Side-chain replacements in a nanobody directed at a Blastocystis thioredoxin domain-containing protein

The target is a thioredoxin domain-containing protein from Blastocystis, or possibly one domain of it.

Target sequence: MDYQKLFGATLASKNGPVPTSDLAGKVVGLYFSAHWCPPCRMFTPKLRQTYLQLKAAGKDFEVVFCSFDRSQRDFEEYFGTMPWLAVPFDREDLRQSLGNTFDVSGIPTLLLMDESGVYNSDGRTSVMMNPQGFPWK

Starting nanobody, numbered sequentially rather than by an antibody scheme: EVQLQASGGGLVQPGGSLRLSCAASGIIVNHAPISWYRQAPGKQREVVATIKVTGRLEYQDSVEGRFTISRDMAKNTVYLQMNSLKPEDTAVYFCNARDIYDQEVEYWGQGTQVTVSS

Co-folded model of the target and the binder:
């Protein structure tokens, strides 16, 4: 999977934009979610816990949040609770195209991929039921 | 340059089987949704089966249970296994890939003829 073509040249972070090339060699969790979605707000803390544990263990794991929020303000409020990266909210074209590309029919959805492609389309269940199972291949 | 090469068509009796192959170059078959389409004489081209980037399979109702789409990453090829063929399956079959980086862009292969006749 070509991360720069999927996500564009830069991704949002709490500390300002970062180059998408930072994803090279990592397992990427593409996370479709929104602040208005109660199941998403229930899942996000679990994903956060797992993410922080894997980062502390030195695992090459990154999450890219693709927001279905309806305003920049709602996006910023929700993204503020997340320690990972996001597709920039002003790239509405990209956020919509990613949902179509991966046939996202509901949220929360967590896709697990590496440079060979998507290898787990049910990462939510993997994280909930087997948080110690990284990379969930 | 993306190229899709469809093959495996032929003449078969009702109830028979064929396997179509779509060999891809310039695109990796699990990096794009790949579909088989067919077009009977005088009719519009219609989607028959799709394998999504995630591996999810979708079929036209009239072929579900009889046709199976699959992919082989090592050969960079998508297959359509067609079983229990009927005369109404007679058509030119085409493979299609949609670019995941520019969703308005599609790639089409040349067709392969399937004829189901007694």
């Amino acid at each position: 999977m070509d991360y720069q073509k999927l996500f564009g040249a830069t991704l949002a972070s709490k500390n300002g934009p970062v180059p998408t090339s930072d994803l090279a060699g990592k397992v990427v969790g593409l996370y479709f979610s929104a602040h208005w979605c109660p199941p998403c707000r229930m899942f996000t803390p679990k994903l956060r816990q797992t993410y922080l544990q894997l980062k502390a263990a030195g695992k090459d794991f990154e999450v890219v949040f693709c927001s279905f929020d309806r305003s920049q303000r709602d996006f910023e409020e929700y993204f503020g609770t997340m320690p990972w990266l996001a597709v920039p909210f002003d790239r509405e074209d990209l956020r919509q195209s990613l949902g179509n590309t991966f046939d996202v029919s509901g949220i929360p959805t967590l896709l697990l991929m590496d440079e060979s492609g998507v290898y787990n389309s049910d990462g939510r269940t993997s994280v909930m039921m087997n948080p110690q199972g990284f990379p969930w291949k | 340059e993306v190229q899709l090469q469809a093959s495996g068509g032929g003449l078969v009796q009702p109830g028979g089987s064929l396997r179509l192959s779509c060999a891809a170059s310039g695109i990796i078959v699990n990096h794009a949704p790949i579909s088989w389409y067919r077009q009977a004489p005088g009719k519009q081209r219609e989607v028959v089966a799709t394998i999504k980037v995630t591996g999810r399979l979708e079929y036209q109702d009239s072929v579900e249970g009889r046709f199976t789409i699959s992919r082989d990453m090592a050969k960079n090829t998508v297959y359509l296994q067609m079983n229990s063929l009927k005369p109404e399956d007679t058509a030119v079959y085409f493979c299609n890939a949609r670019d995941i980086y520019d969703q308005e862009v599609e790639y089409w292969g040349q067709g392969t003829q399937v004829t189901v006749s007694s």

All structures and binding outcomes described here are computational predictions, not measurements.

1. The first design carries P33S, at a CDR1 proline that makes no stable contact with the target. It ranks better than the starting nanobody and becomes the working design. Ser33 has no lasting contact either, but other binder residues shift: His31 gains a hydrogen bond to the backbone of target Glu115, Met73 meets target Ser116, and Lys52 replaces Arg56 in a salt bridge with target Asp103. Binder Glu58 also no longer lies near that like-charged aspartate. Removing the rigid proline may let the loops settle differently.

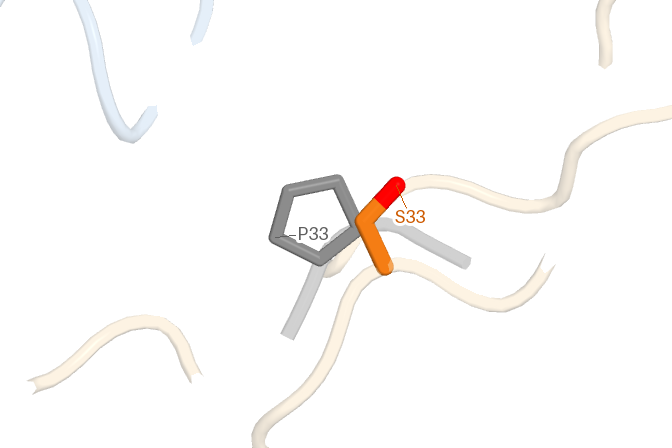
The P33S site, with the old side chain in gray and the new one in orange; target residues, blue in these close-ups, are too distant to appear here. Each close-up shows one of several predicted models, with close polar atoms joined by dashes; the text goes by what most predictions agree on, which may be fewer bonds.

2. H31N/V53W alters CDR1 and CDR2 together. Binder His31 rests against target Met1 and hydrogen-bonds to the backbone of Met1 and Glu115, while binder Val53 touches target Phe102. Predicted binding is sharply reduced, and neither replacement is kept. No reliable binding arrangement emerges. Tryptophan may be too bulky for the space beside Phe102, but its effect cannot be separated from that of the asparagine.

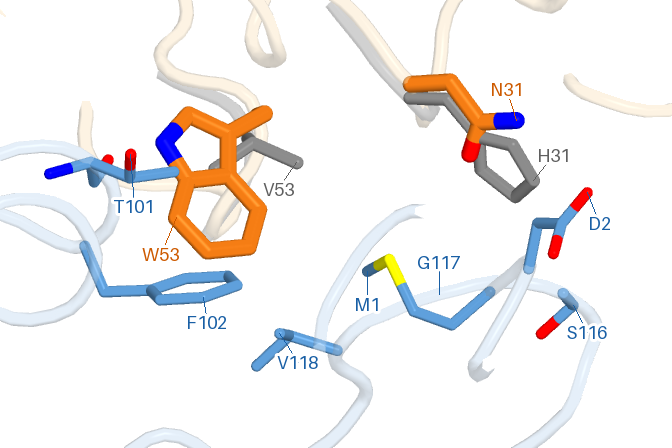
H31N/V53W laid onto the working design's pose, with target Met1, Thr101, Phe102 and Ser116 among the residues drawn.

3. T54E puts a carboxylate in CDR2, where threonine lies against target Phe102. The design ranks far worse and is set aside. The nanobody cannot be placed with confidence, plausibly because a longer, negatively charged side chain is ill suited to an aromatic surface next to target Asp103.

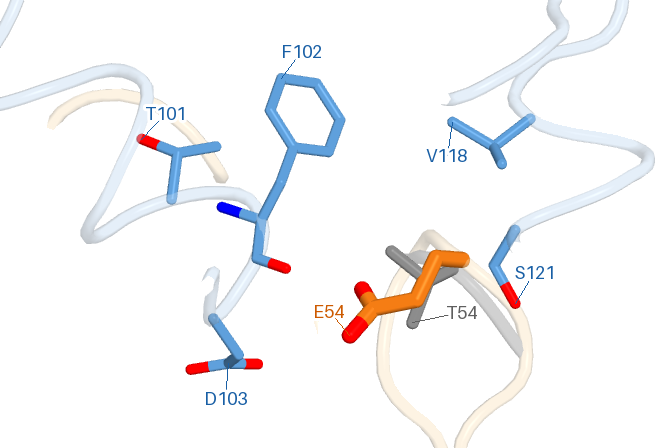
T54E superimposed on the working design's pose, near target Phe102, Asp103 and Ser121.

4. H31Q changes only the binder histidine that contacts target Met1 and the backbone of Glu115. Predicted affinity is much lower, so the histidine stays. The complex is too uncertain for new contacts to be assigned. Since glutamine can also form hydrogen bonds, that ability alone seems insufficient here, and the fit against Met1 may matter more.

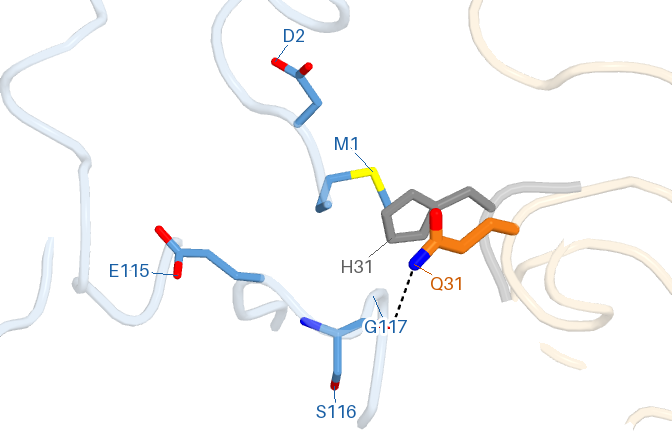
H31Q beside target Met1, Asp2, Glu115 and Ser116.

5. H31Y exchanges the same histidine, with its contacts to target Met1 and Glu115, for a larger aromatic residue. The modelled interface deteriorates severely, and the replacement is dropped. No dependable pose is found, perhaps because the long, rigid side chain fits poorly between the target's N-terminus and its loop around Ser116.

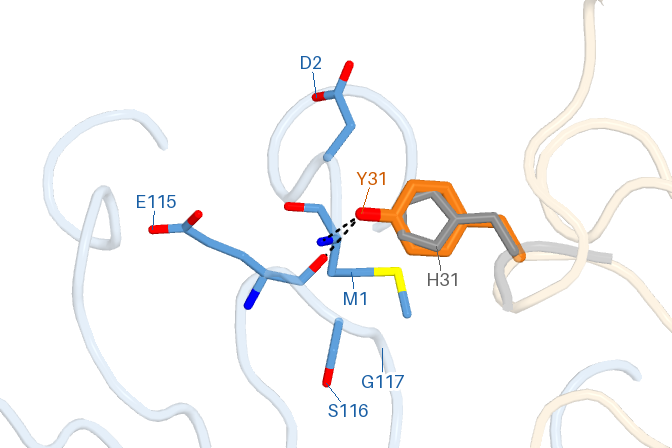
H31Y with target Met1, Asp2 and Glu115 to Gly117.

6. G55R adds a long side chain at a CDR2 glycine that has no persistent target contact. Predicted binding is improved, and Arg55 joins Ser33 in the working design. The arginine lies against target Tyr119 and hydrogen-bonds to the backbone of Val118 and Tyr119, while binder Asn30 regains a hydrogen bond to the backbone of target Ser116. Arginine's reach and hydrogen-bond donors probably extend the interface onto a target strand that glycine cannot engage.

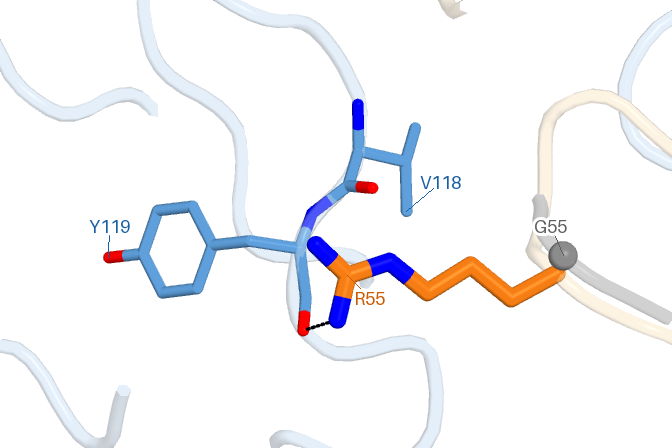
G55R next to target Val118 and Tyr119.

7. T54N replaces the binder threonine on target Phe102 with a neutral amide. This design ranks worse, and Thr54 is retained. Asn54 still touches Phe102 and adds a hydrogen bond to its backbone. Elsewhere, binder Val53 reaches target Thr101 and binder Arg56 pairs with target Asp103, although binder Glu58 also approaches that negative charge. Added contacts thus need not mean a better design. Taken with T54E, the result suggests that threonine's compact, branched shape suits the aromatic surface.

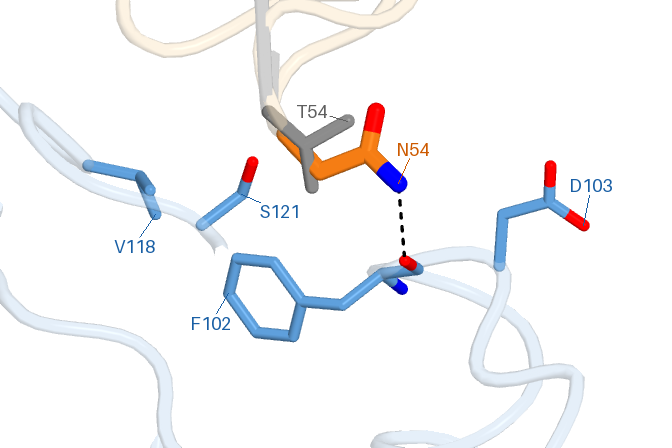
T54N among target Phe102, Asp103, Val118 and Ser121.

8. K52P substitutes proline for the CDR2 lysine that forms a salt bridge with target Asp103. The replacement is predicted to be very harmful and is not adopted. The nanobody's position on the target becomes uncertain. Proline both removes the positive charge and constrains the backbone, and either effect could be responsible.

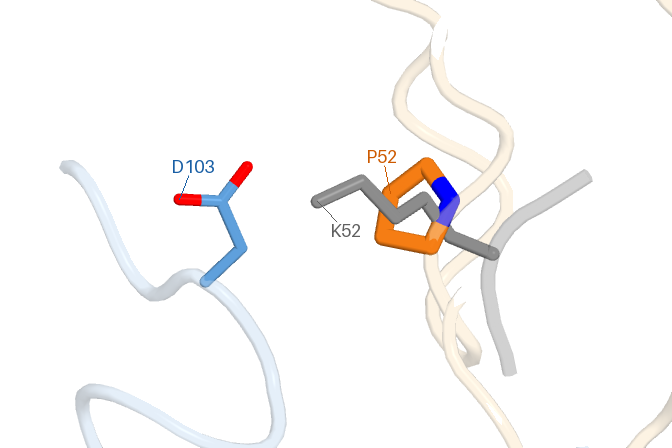
K52P and target Asp103.

9. H31L/L57T pairs a CDR1 replacement with one in CDR2. Binder His31 now touches target Met1 and hydrogen-bonds to the backbone of Met1, Glu115 and Ser116, whereas binder Leu57 has no regular partner on the target. The modelled interface improves, and both replacements are carried forward. Leu31 keeps the Met1 contact without the hydrogen bonds, and Thr57 forms no stable contact. Binder Val53 takes over from Ile100 against target Thr101, and binder Asn30 loses its bond to target Ser116. Leucine may be a good nonpolar match for methionine, but Thr57 could act indirectly, so neither can be credited alone.

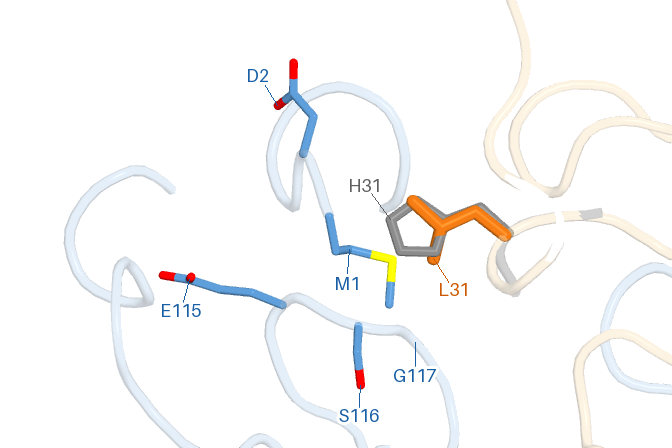
H31L with target Met1, Asp2, Glu115 and Ser116.

10. Y101K changes the CDR3 tyrosine that lies across target Asp2, Lys5 and Leu6 and hydrogen-bonds to the Asp2 backbone. Predicted binding is greatly reduced, and the working design keeps its tyrosine. No trustworthy complex is obtained. Lysine lacks the broad ring that probably covers this patch, and its charge may be repelled by target Lys5.

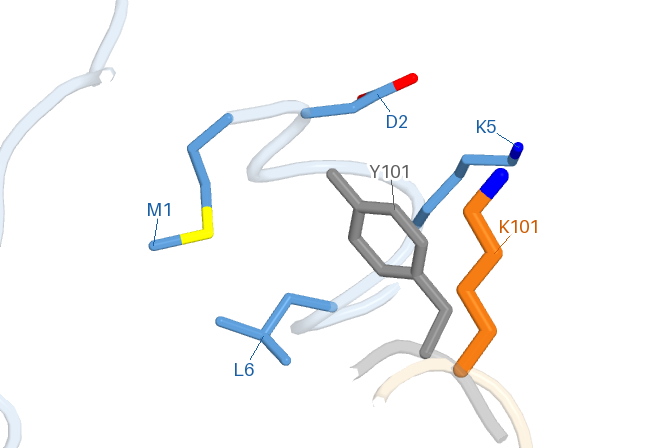
Y101K overlaid on the working design's pose, with target Met1, Asp2, Lys5 and Leu6.

11. Y101H places a different aromatic ring where the tyrosine meets target Asp2, Lys5 and Leu6. The design ranks far worse and is discarded. His101 nevertheless touches the same residues and keeps the backbone hydrogen bond, so the contacts do not explain the loss. With the lysine result, it suggests a need for tyrosine's larger, more hydrophobic ring.

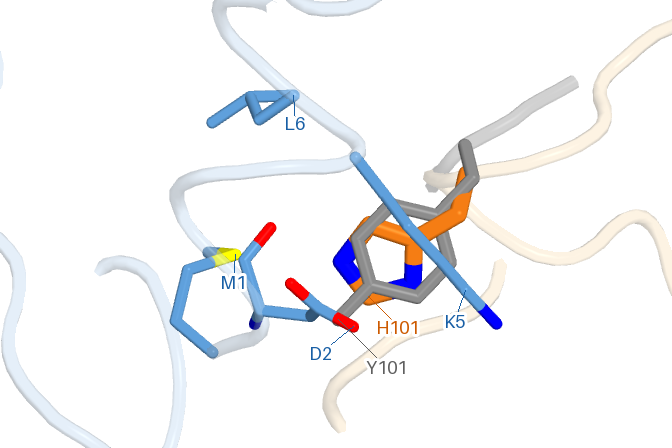
Y101H beside target Met1, Asp2, Lys5 and Leu6.

12. I100M introduces an unbranched side chain at the CDR3 isoleucine that contacts target Met1 and Phe102. Predicted affinity is lower, and Ile100 remains. Met100 reaches the same partners, but binder Gln103 loses its contact with target Thr101. The stiffer, branched isoleucine may hold this part of the loop in a more favorable position.

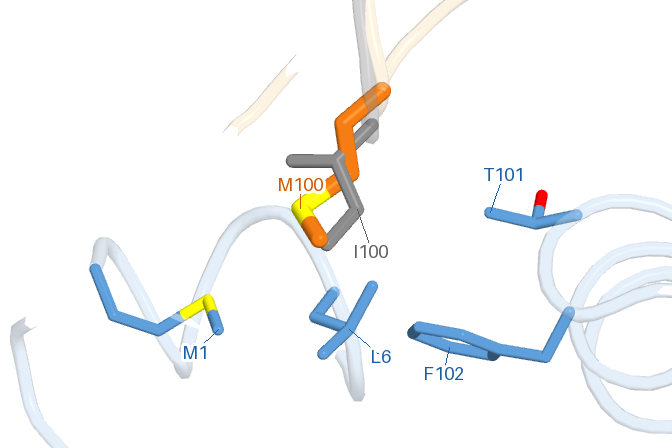
I100M among target Met1, Leu6, Thr101 and Phe102.

13. V53A shortens the CDR2 valine that sits against Thr101 and Phe102 in a target helix. The modelled interface deteriorates, so the valine is kept. Ala53 loses both contacts and only grazes target Val118, while binder Ile100 shifts from target Phe102 to Thr101. A single methyl group is probably too small to fill the space against the helix.

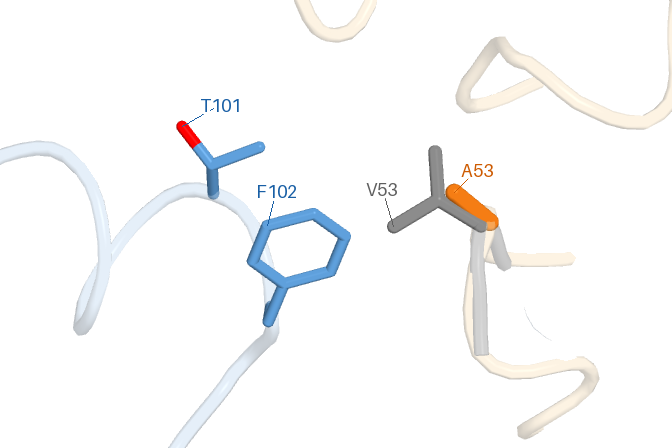
V53A with target Thr101 and Phe102.

14. Q103M replaces the CDR3 glutamine that touches target Thr101 with a nonpolar residue of similar length. It is predicted to be helpful and enters the working design. Binder Met103 contacts the same threonine, and nothing changes elsewhere, so the contacts offer no clear explanation. Methionine may suit the threonine's methyl group better and cost less to withdraw from water than an amide.

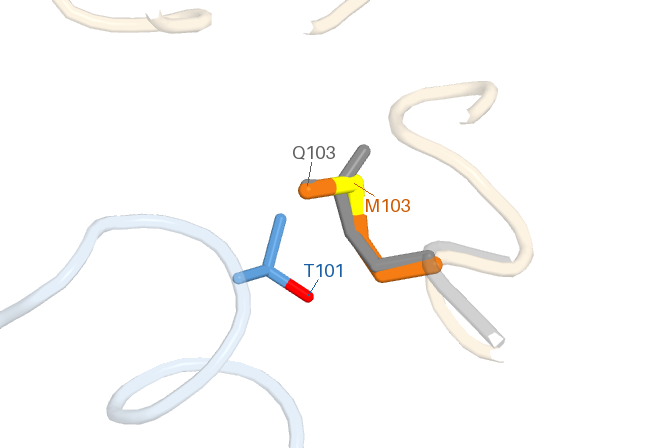
Q103M next to target Thr101.

15. V105P introduces proline at a CDR3 valine with no sustained target contact. Predicted binding is essentially unchanged, and the working design retains Val105. Pro105 likewise has no steady partner, and binder Glu58 is no longer close to target Asp103, without evident benefit. The position seems to tolerate a constrained backbone, perhaps because it lies outside the contact surface.

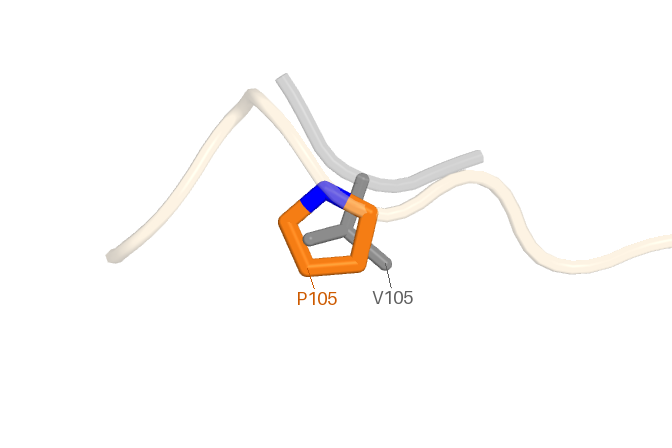
The V105P site, with no target residue near enough to be drawn.

16. L31F enlarges the CDR1 leucine that rests on target Met1. The design ranks worse, and leucine stays. Phe31 keeps that contact and also reaches target Ser116 and Gly117, while binder Asn30 bonds to the Ser116 backbone and binder Ile100 meets target Leu6. These gains do not account for the outcome. As with tyrosine earlier, a large ring may be awkward to accommodate here.

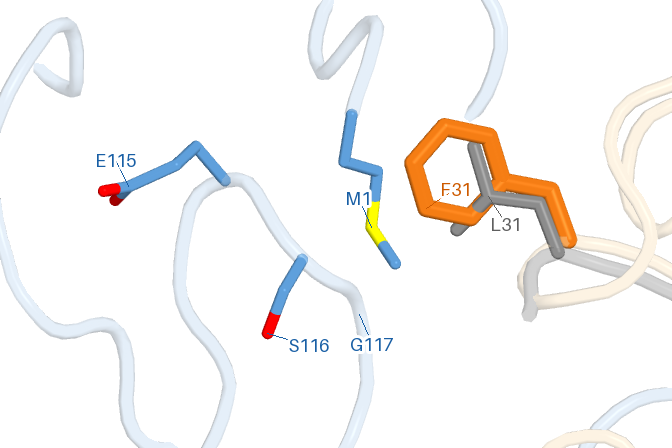
L31F with target Met1, Glu115, Ser116 and Gly117.

The best design overall is design 14, which carries H31L/P33S/G55R/L57T/Q103M. It ranks far better than the starting nanobody, and its interface is predicted with confidence.

Final sequence: EVQLQASGGGLVQPGGSLRLSCAASGIIVNLASISWYRQAPGKQREVVATIKVTRRTEYQDSVEGRFTISRDMAKNTVYLQMNSLKPEDTAVYFCNARDIYDMEVEYWGQGTQVTVSS

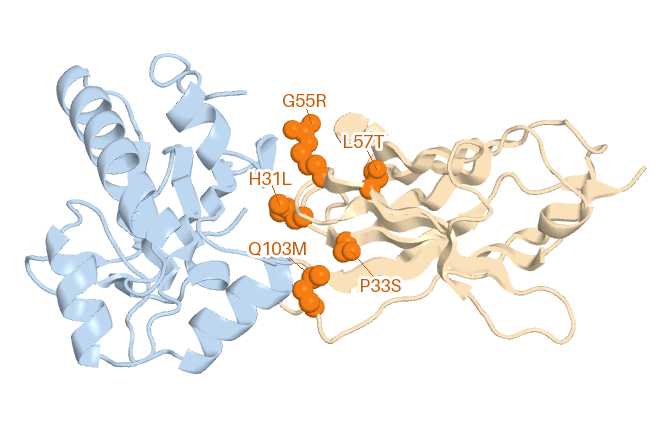
The whole final complex, with the target in pale blue, the binder in pale orange and the side chains that differ from the start as orange spheres.

The predictions favor a binder that covers the target's N-terminal residues and its Thr101–Phe102 patch with closely fitting, largely nonpolar side chains. At the N-terminus, this means the large ring of binder Tyr101 over target Met1, Asp2, Lys5 and Leu6, with a hydrogen bond to the Asp2 backbone, and a medium-sized residue such as binder Leu31 against Met1. On the helical patch, the branched binder residues Val53, Thr54 and Ile100 are preferred around target Phe102, and methionine is preferred to glutamine at binder position 103, against target Thr101.

Basic CDR2 residues complete the modelled interface: Lys52 and Arg56 form salt bridges with target Asp103, and Arg55 engages the target strand at Tyr119. Away from direct contact, serine is favored over proline at binder position 33, while the benefit of Leu31 and Thr57 is established only for the pair.

In the binder, the predictions argue against glutamine or large aromatic rings at position 31, proline at 52, alanine at 53, glutamate or asparagine at 54, methionine at 100, and lysine or histidine at 101. Tryptophan at 53 is suspect but is never tested alone. Across these designs, a side chain's size and shape appear to be a better guide to predicted binding than the mere addition of contacts.